Side-chain swaps in an antibody Fv against a Rhizobium response regulator receiver protein

A helical methionine, surrounded by leucine, isoleucine and valine side chains, marked the site on the target, a response regulator receiver protein from Rhizobium.

Target sequence: MARILVVEDEPLIRFALADELADEGHVVIECCNVLEAVAALGMNDCIDAVVTDVDMPGGLSGVDLARMLAIVRPSVPVWMTSGRDVDVSEFGETVVFMPKPYDLAALRNGISTRLRANEKLKARTLALVRSRSTSF

Starting Fv: VH: EVQLVQSGAEVKKPGSSVKVSCKASGGTFILDVISWVRQAPGQGLEWMGGIIVLFDYANYAQKFQGRVTITADESTSTAYMELSSLRSEDTAVYYCARRGVFGAMFDSWGQGTLVTVSS VL: NFMLTQPHSVSESPGKTVTISCTRSSGSITDSFVYWYQQRPGSAPTTVIYRNDQRPSGVPDRFSGSIDSSSNSASLTISGLKTEDEADYYCQSLLISNRHTVFGGGTKLTVL

Computed backbone of the complex, before any changes:
């Protein structure tokens, strides 16, 4: 189970997404805007995934948040949701674009699949590091 | 270790403006939040506002909204604070202070800039 | 939007223990970390406690920080008081929603 940051200004959408992820056993941290998300990232060292809306009040967008994460937490996958087209090509495969309206179950399943893949990659990397350290 | 060096003391007339600079070195400026904190003689610390350099996003304490402008120049690693419509009660030492984008701790402080507003 | 309230001054004798309170006016003190700064005359502040109860390298272990959820407050405690501890002390926190900085009003510590 993972710690997931959900950044969405519309309460009904935010609560529905948080409930869907919590039913999978994830810990959900809910934020209404980018500045709250930055605060949550500062208070939580172990955020495994971020789901963010693009257009939110407060002068900063989900694209701004994704750009920050690409610099300071580049291994954290991001799901970006929007009611308008957004070019996410600058982020490569770290950002998944989910146009509104999106299927909550599909988003939940996509997150779970990506997190399982990340755990497998971490396990392979750890085994490689351990095999190299014994060569001394 | 981030070091912050501020511009020198200034004497200003009421109704004018002051712009104080804060040059950062020894860190990664794009990842800084540069805040401005003033202290009137014999008084406490008063947060004026700050800029999240990565976002080019400034926010301000309500008391200073409309009178203060905070900017940053990434190419010179320098932040600026401009306070307009100066009054005698704006006489204070103005500090810049740095925190990380995720943090709340001011882990580096400038030496302070005395701004005196006299009639 | 909250305030942090500190006593204006405290005093105590060398070797004794003093506690400086920092009470949050709205929301929970546990919503964000509390930081403590020492300021001597003519100098910029320096950190003595970060993240509620942690000491930076070089700060003596007689400085400690704590949180009390029931009184919605943080405390800085200085045991074994020394004359060099005479300074102004400020608590500080960050409002989560907009990342505004909030300082306490400051406490003048006198060591008599």
């Amino acid at each position: 189970m993972a710690r997931i940051l959900v950044v969405e200004d519309e309460p009904l959408i935010r609560f529905a997404l948080a409930d869907e992820l919590a039913d999978e056993g994830h810990v959900v941290i809910e934020c209404c805007n980018v500045l709250e998300a930055v605060a949550a990232l500062g208070m939580n060292d172990c955020i495994d995934a971020v789901v963010t809306d693009v257009d939110m009040p407060g002068g900063l967008s989900g694209v701004d948040l994704a750009r920050m994460l690409a610099i300071v937490r580049p291994s954290v996958p991001v799901w970006m949701t929007s009611g308008r087209d957004v070019d996410v090509s600058e982020f490569g495969e770290t950002v998944v674009f989910m146009p509104k309206p999106y299927d909550l179950a599909a988003l939940r399943n996509g997150i779970s699949t990506r997190l399982r893949a990340n755990e497998k990659l971490k396990a392979r990397t750890l085994a490689l590091v351990r095999s190299r350290s014994t060569s001394f | 270790e981030v070091q912050l060096v501020q511009s020198g003391a200034e004497v200003k007339k009421p109704g004018s403006s002051v712009k104080v600079s804060c040059k950062a070195s020894g860190g990664t400026f794009i990842l800084d939040v540069i805040s401005w904190v003033r202290q009137a003689p014999g008084q406490g610390l008063e947060w004026m506002g700050g800029i999240i350099v990565l976002f080019d996003y400034a926010n301000y304490a309500q008391k200073f909204q409309g009178r203060v402008t905070i900017t940053a120049d990434e190419s010179t690693s320098t932040a600026y604070m401009e306070l307009s419509s100066l009054r005698s009660e704006d006489t204070a030492v103005y500090y810049c202070a740095r925190r990380g984008v995720f943090g709340a701790m001011f882990d580096s402080w400038g030496q302070g800039t005395l701004v005196t507003v006299s009639s | 939007n909250f305030m942090l309230t500190q006593p204006h001054s405290v005093s105590e004798s060398p070797g004794k223990t003093v506690t400086i309170s920092c009470t949050r006016s709205s929301g929970s003190i546990t919503d964000s970390f509390v930081y403590w700064y020492q300021q001597r005359p003519g100098s910029a502040p320096t950190t003595v406690i970060y993240r509620n109860d942690q000491r930076p390298s070089g700060v003596p272990d007689r400085f400690s920080g704590s949180i009390d959820s029931s009184s919605n407050s943080a405390s800085l405690t200085i045991s074994g008081l020394k004359t060099e501890d005479e300074a102004d002390y400020y608590c500080q926190s960050l409002l989560i929603s907009n990342r505004h900085t909030v300082f306490g009003g400051g406490t003048k510590l006198t060591v008599l």

All structures and binding effects described here were computed, and none was measured at the bench. Binder residues carry H: or L: for the heavy or light chain, target residues have no prefix, and numbering is sequential along each chain.

At the start, that methionine, M68, met H:L54 and H:F55 of CDR-H2 and H:V101 and H:F102 of CDR-H3. H:Y57 lay against L35 and L60, L:F33 against M43, and L:R99 against L35 and V38. Each mutant was made from, and compared with, the incumbent, the best design up to that point.

1. The swaps modeled here were L:R51S and L:R99L, and together they appeared to leave binding unaffected. In CDR-L2, L:R51 had only grazed G42, while L:R99 in CDR-L3 had rested on L35 and V38. Neither replacement kept a steady contact, which suggested that these arginine contacts contributed little. The starting design remained the incumbent.

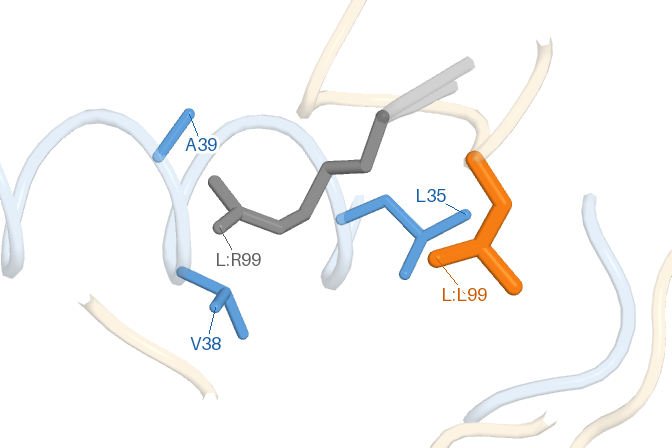
L:R99L is shown with the old side chain in gray, the new one in orange, and target residues L35, V38 and A39 in blue. Here and below, any dashes link polar atoms that lie close in one sampled model; the text follows the consensus of the predictions, so the two can differ.

2. Within the binder, L:R99K decreased predicted affinity. Lysine kept the positive charge of the arginine that had met L35 and V38, but the mutant could not be placed reliably on the target. With leucine tolerated there in the previous pair, the contacts offered no explanation.

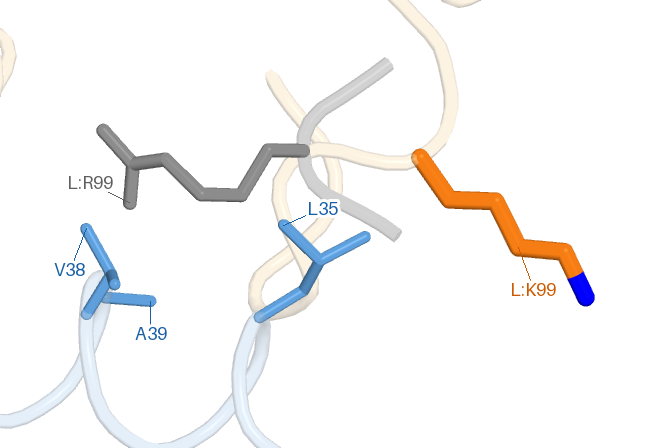
L:R99K is shown beside target residues L35, V38 and A39.

3. The model said H:F102L greatly strengthened the interface, and this mutant became the incumbent. The CDR-H3 phenylalanine had touched L41, G42, M68, V72 and R73, whereas leucine kept only M68 and V72. I took this to mean that a smaller hydrophobic side chain sat more comfortably between the target helices than a rigid ring.

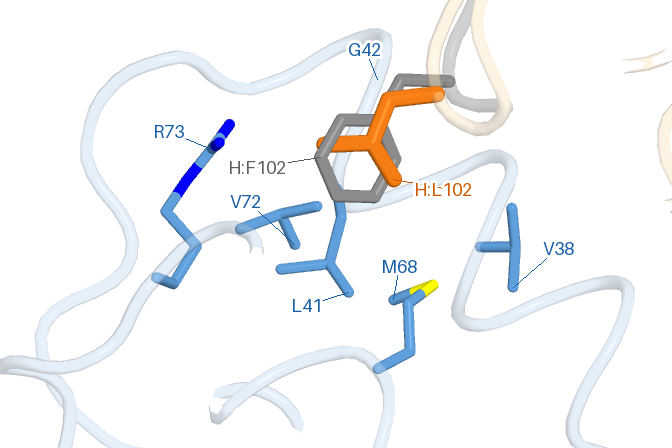
H:F102L is shown among target residues L41, G42, M68, V72 and R73.

4. In the prediction, the H:L31Y mutant seemed to bind less strongly than the incumbent. Both leucine and tyrosine leaned on I71 from CDR-H1, so the contacts did not account for the difference. The larger, more polar ring may have suited that aliphatic surface less well.

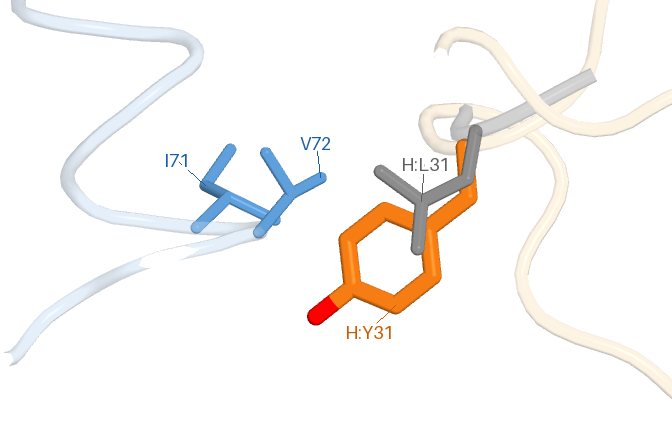
H:L31Y is shown next to target residues I71 and V72.

5. With H:F55N, predicted binding was sharply diminished. The phenylalanine had spanned V34, L60, D64 and M68, but asparagine reached only L60 and M68, and H:L102 lost M68. New contacts from H:I52 to M68, H:L54 to R67 and H:Y57 to G59 did not compensate. A small polar amide was probably poor cover for this largely hydrophobic patch.

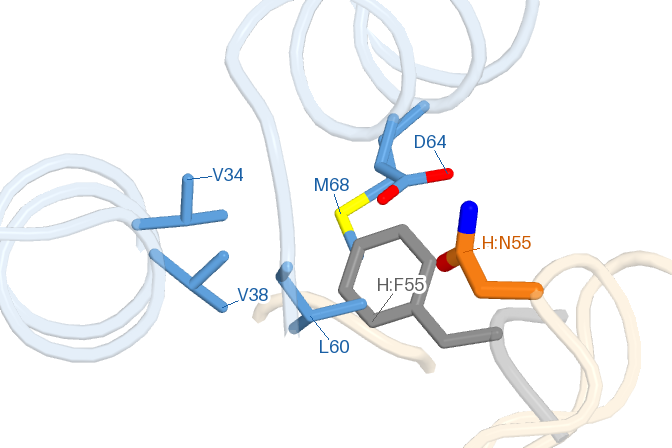
H:F55N is shown with target residues V34, V38, L60, D64 and M68.

6. H:L102W with L:I96Y was expected to weaken binding severely. H:L102 had sat against M68 and V72, and L:I96 in CDR-L3 had skimmed L35, E36 and A39; the mutant had no dependable bound arrangement. Crowding by tryptophan would fit the earlier preference for leucine over phenylalanine, although the tyrosine could also have been responsible.

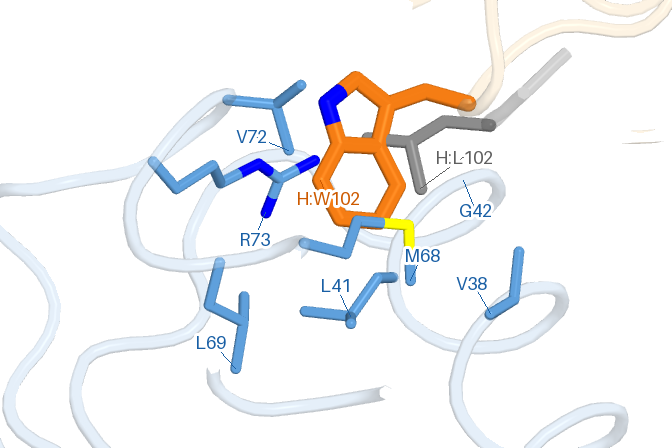
H:L102W is shown amid target residues L41, G42, M68, V72 and R73.

7. Modeled next were L:S32Y and L:R51L, which appeared to make little difference to binding. L:S32 in CDR-L1 had brushed M43, and tyrosine found no steady partner. L:R51 exchanged the salt bridge it made with D45 in the incumbent for a faint leucine contact with M43. Elsewhere, H:L31 gained V72 and H:L102 gained L41 and G42, while L:R99 lost V38. Gains and losses may have cancelled, and neither swap was kept.

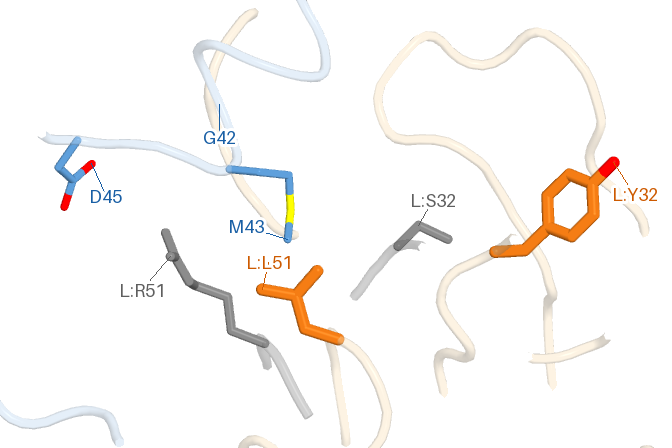
L:R51L and L:S32Y are shown near target residues G42, M43 and D45.

8. Within CDR-L3, L:I96P and L:S97R together increased predicted affinity, and both were carried forward. The old residues had made only glancing contacts around L35 and E36. Proline now settled against E36 and A39, while L:R97 lay along E36 and made a backbone hydrogen bond to N33. Proline may have stiffened the loop, and arginine may have complemented the acidic E36, but neither was tested alone.

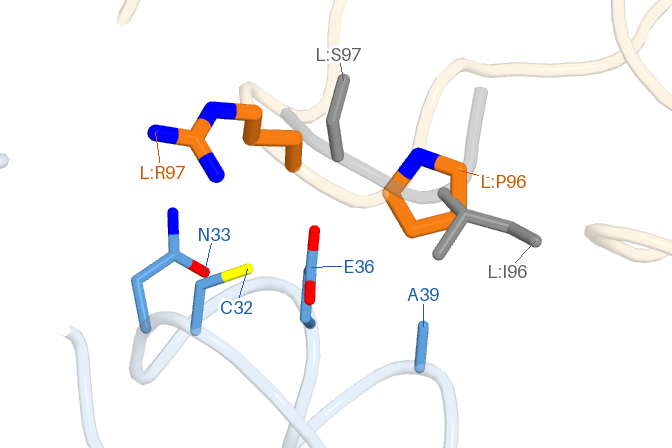
L:I96P and L:S97R are shown with target residues C32, N33, E36 and A39.

9. The model said H:Y57V with L:N98D greatly weakened the interface. Tyrosine had covered L35 and L60 and hydrogen-bonded to the G58 backbone, whereas valine retained only L60. In CDR-L3, aspartate lost the asparagine's light touch on L35, and L:R97 let go of N33 and E36. With both loops disturbed, the cost could not be assigned to either swap.

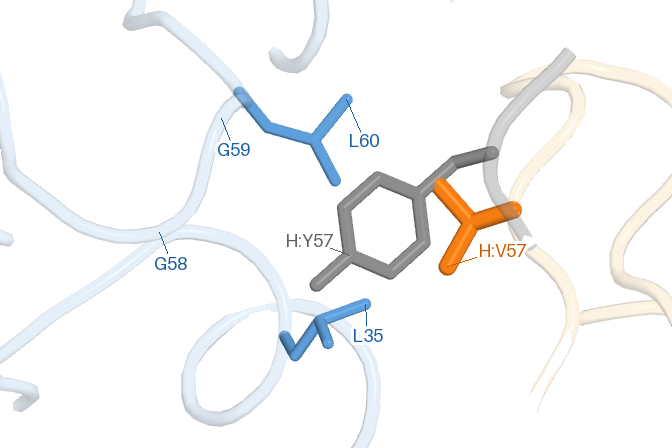
H:Y57V is shown beside target residues L35, G58, G59 and L60.

10. As modeled, the mutant carrying H:F55L and L:S32M seemed to bind far less strongly than the incumbent. Leucine held L60 and D64 but gave up the ring's contacts with V34, V38 and M68, and H:L31 lost I71. The new methionine merely brushed M43, as serine had, making the missing ring the likelier cause.

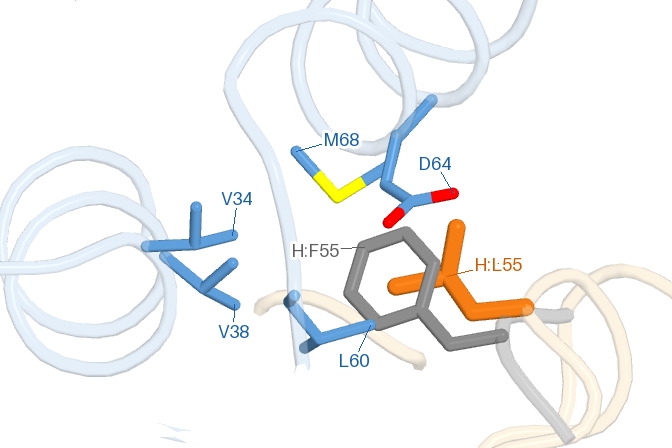
H:F55L is shown among target residues V34, V38, L60, D64 and M68.

11. With L:N98M, computed binding was diminished. Asparagine and methionine both scarcely reached L35, but neighboring L:R97 lost its backbone hydrogen bond to N33. That bond had also vanished in the aspartate-containing mutant, so asparagine may have helped to shape the loop.

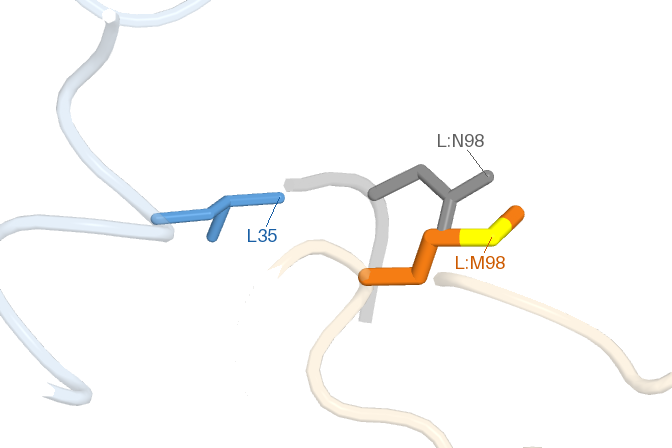
L:N98M is shown next to target residue L35.

12. H:V101N was expected to weaken binding greatly. Valine had rested against M68, and the asparagine mutant could not be positioned with any certainty. The side chains are similar in size, so I suspected the cost of removing water from an amide beside a nonpolar methionine.

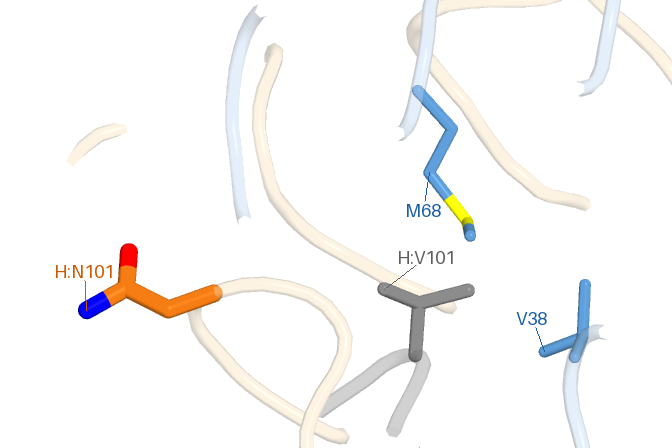
H:V101N, laid onto the earlier design's pose, is shown with target residues V38 and M68.

13. The swap modeled in this case was H:V101I, and it appeared to leave binding about the same. Isoleucine met M68 just as valine had, preserving the branched hydrocarbon character without finding a new partner for its extra carbon. The incumbent kept its valine.

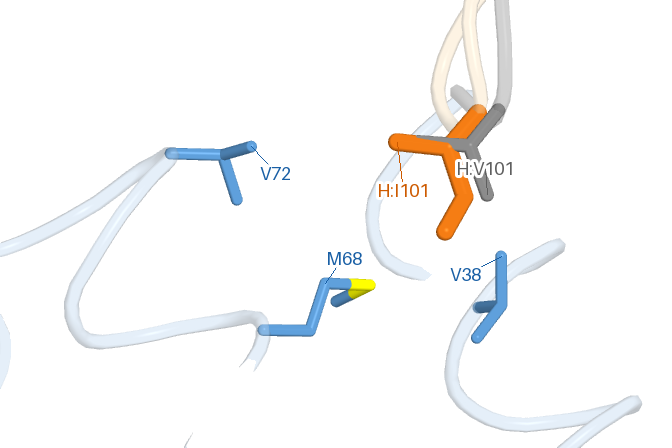
H:V101I is shown beside target residues V38, M68 and V72.

14. Within the binder, H:L102F and L:R99W together sharply decreased predicted affinity. Phenylalanine added V38 and R73 to the leucine's contacts, by then L41, G42, M68 and V72. Tryptophan kept the arginine's contact with L35, hydrogen-bonded to its backbone and reached V38, while H:L31 lost I71. The added bulk may have strained the fit, consistent with mutant 3, though the tryptophan's share was unknown.

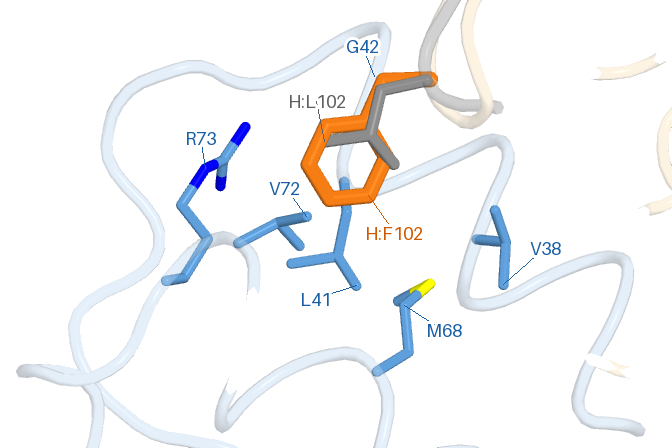
H:L102F is shown amid target residues V38, L41, G42, M68, V72 and R73.

15. The model said H:V101L with L:R99T weakened the interface. Leucine touched V38 as well as the valine's partner M68, but adjacent H:L102 lost M68. Threonine dropped the arginine's contact with L35, and L:R97 lost its bond to N33. Either swap might have displaced a neighbor in its loop.

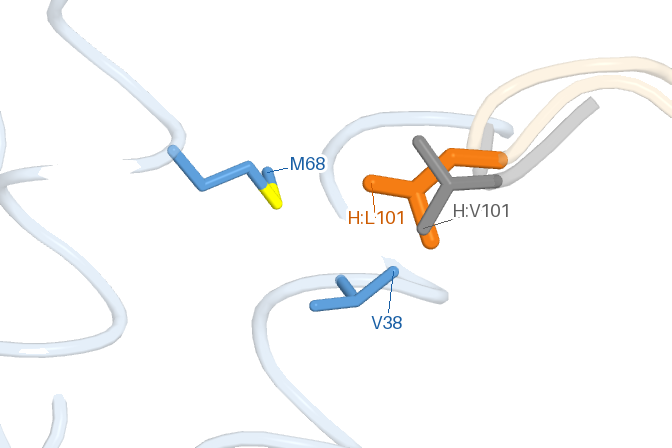
H:V101L is shown near target residues V38 and M68.

16. In the prediction, the mutant with H:F55M and L:S32L seemed to bind much less strongly than the incumbent. Methionine retained L60 and M68 but not V34, V38 or D64, while leucine, like serine, only grazed M43. L:R99 gained A39, and the bond from L:R97 to N33 disappeared. A flexible chain probably could not replace the broad ring, although the swaps were not separated.

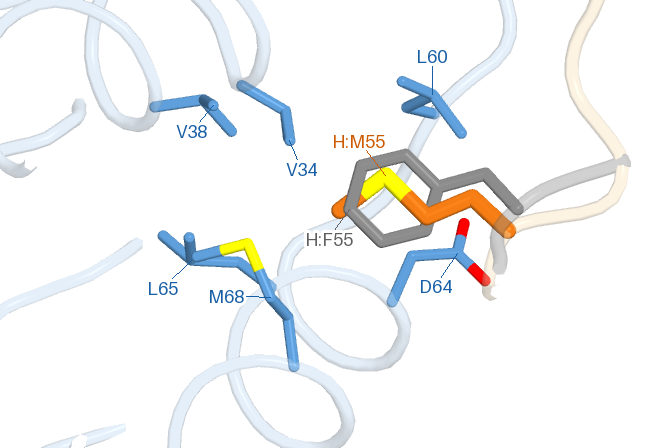
H:F55M is shown with target residues V34, V38, L60, D64 and M68.

17. With H:R99S and H:V101I, predicted binding was enhanced, and both CDR-H3 swaps were kept. Neither H:R99 nor its serine replacement held a steady target contact, and isoleucine met M68 as valine had. Because H:V101I alone had been neutral, the gain pointed to H:R99S, by itself or in concert with isoleucine. The contacts did not reveal why.

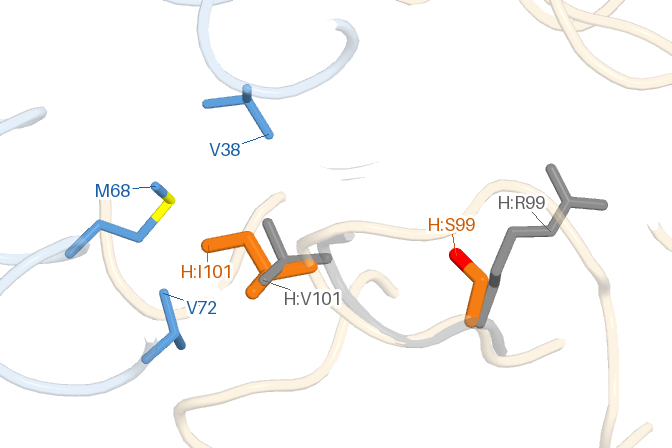
H:V101I and H:R99S are shown with target residues V38, M68 and V72.

That last mutant was the best overall and was predicted to bind far better than the start. It carried H:R99S, H:V101I, H:F102L, L:I96P and L:S97R, and its interface was modeled with confidence.

Final Fv: VH: EVQLVQSGAEVKKPGSSVKVSCKASGGTFILDVISWVRQAPGQGLEWMGGIIVLFDYANYAQKFQGRVTITADESTSTAYMELSSLRSEDTAVYYCARSGILGAMFDSWGQGTLVTVSS VL: NFMLTQPHSVSESPGKTVTISCTRSSGSITDSFVYWYQQRPGSAPTTVIYRNDQRPSGVPDRFSGSIDSSSNSASLTISGLKTEDEADYYCQSLLPRNRHTVFGGGTKLTVL

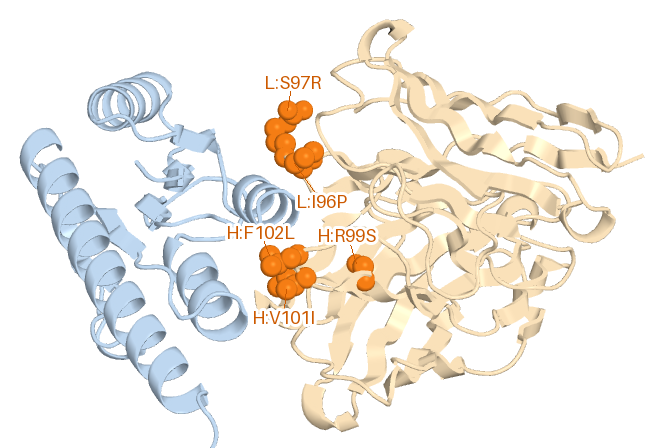
The whole final complex is shown with the target in pale blue, the binder in pale orange, and side chains that differ from the start as orange spheres.

The predictions favored a well-fitted hydrophobic cover around M68. Its core was the aromatic H:F55, spanning V34, V38, L60, D64 and M68, with valine or isoleucine at H:101 and leucine at H:102. Around it, H:Y57 covered L35 and L60, H:L31 and H:L54 met I71, and L:F33 met M43, although H:L54 and L:F33 were never varied. In CDR-L3, the favored combination was L:P96 and L:R97 against N33, E36 and A39, with L:N98 retained. Serine was preferred to arginine at H:99, at least alongside H:I101.

The predictions argued against asparagine at H:55 or H:101, tyrosine at H:31, methionine at L:98 and lysine at L:99. With evidence partly or wholly from paired swaps, they also disfavored aromatic bulk at H:102 and loss of the rings at H:55 and H:57. On this target, they favored a side chain of suitable shape and polarity over one that simply touched more residues.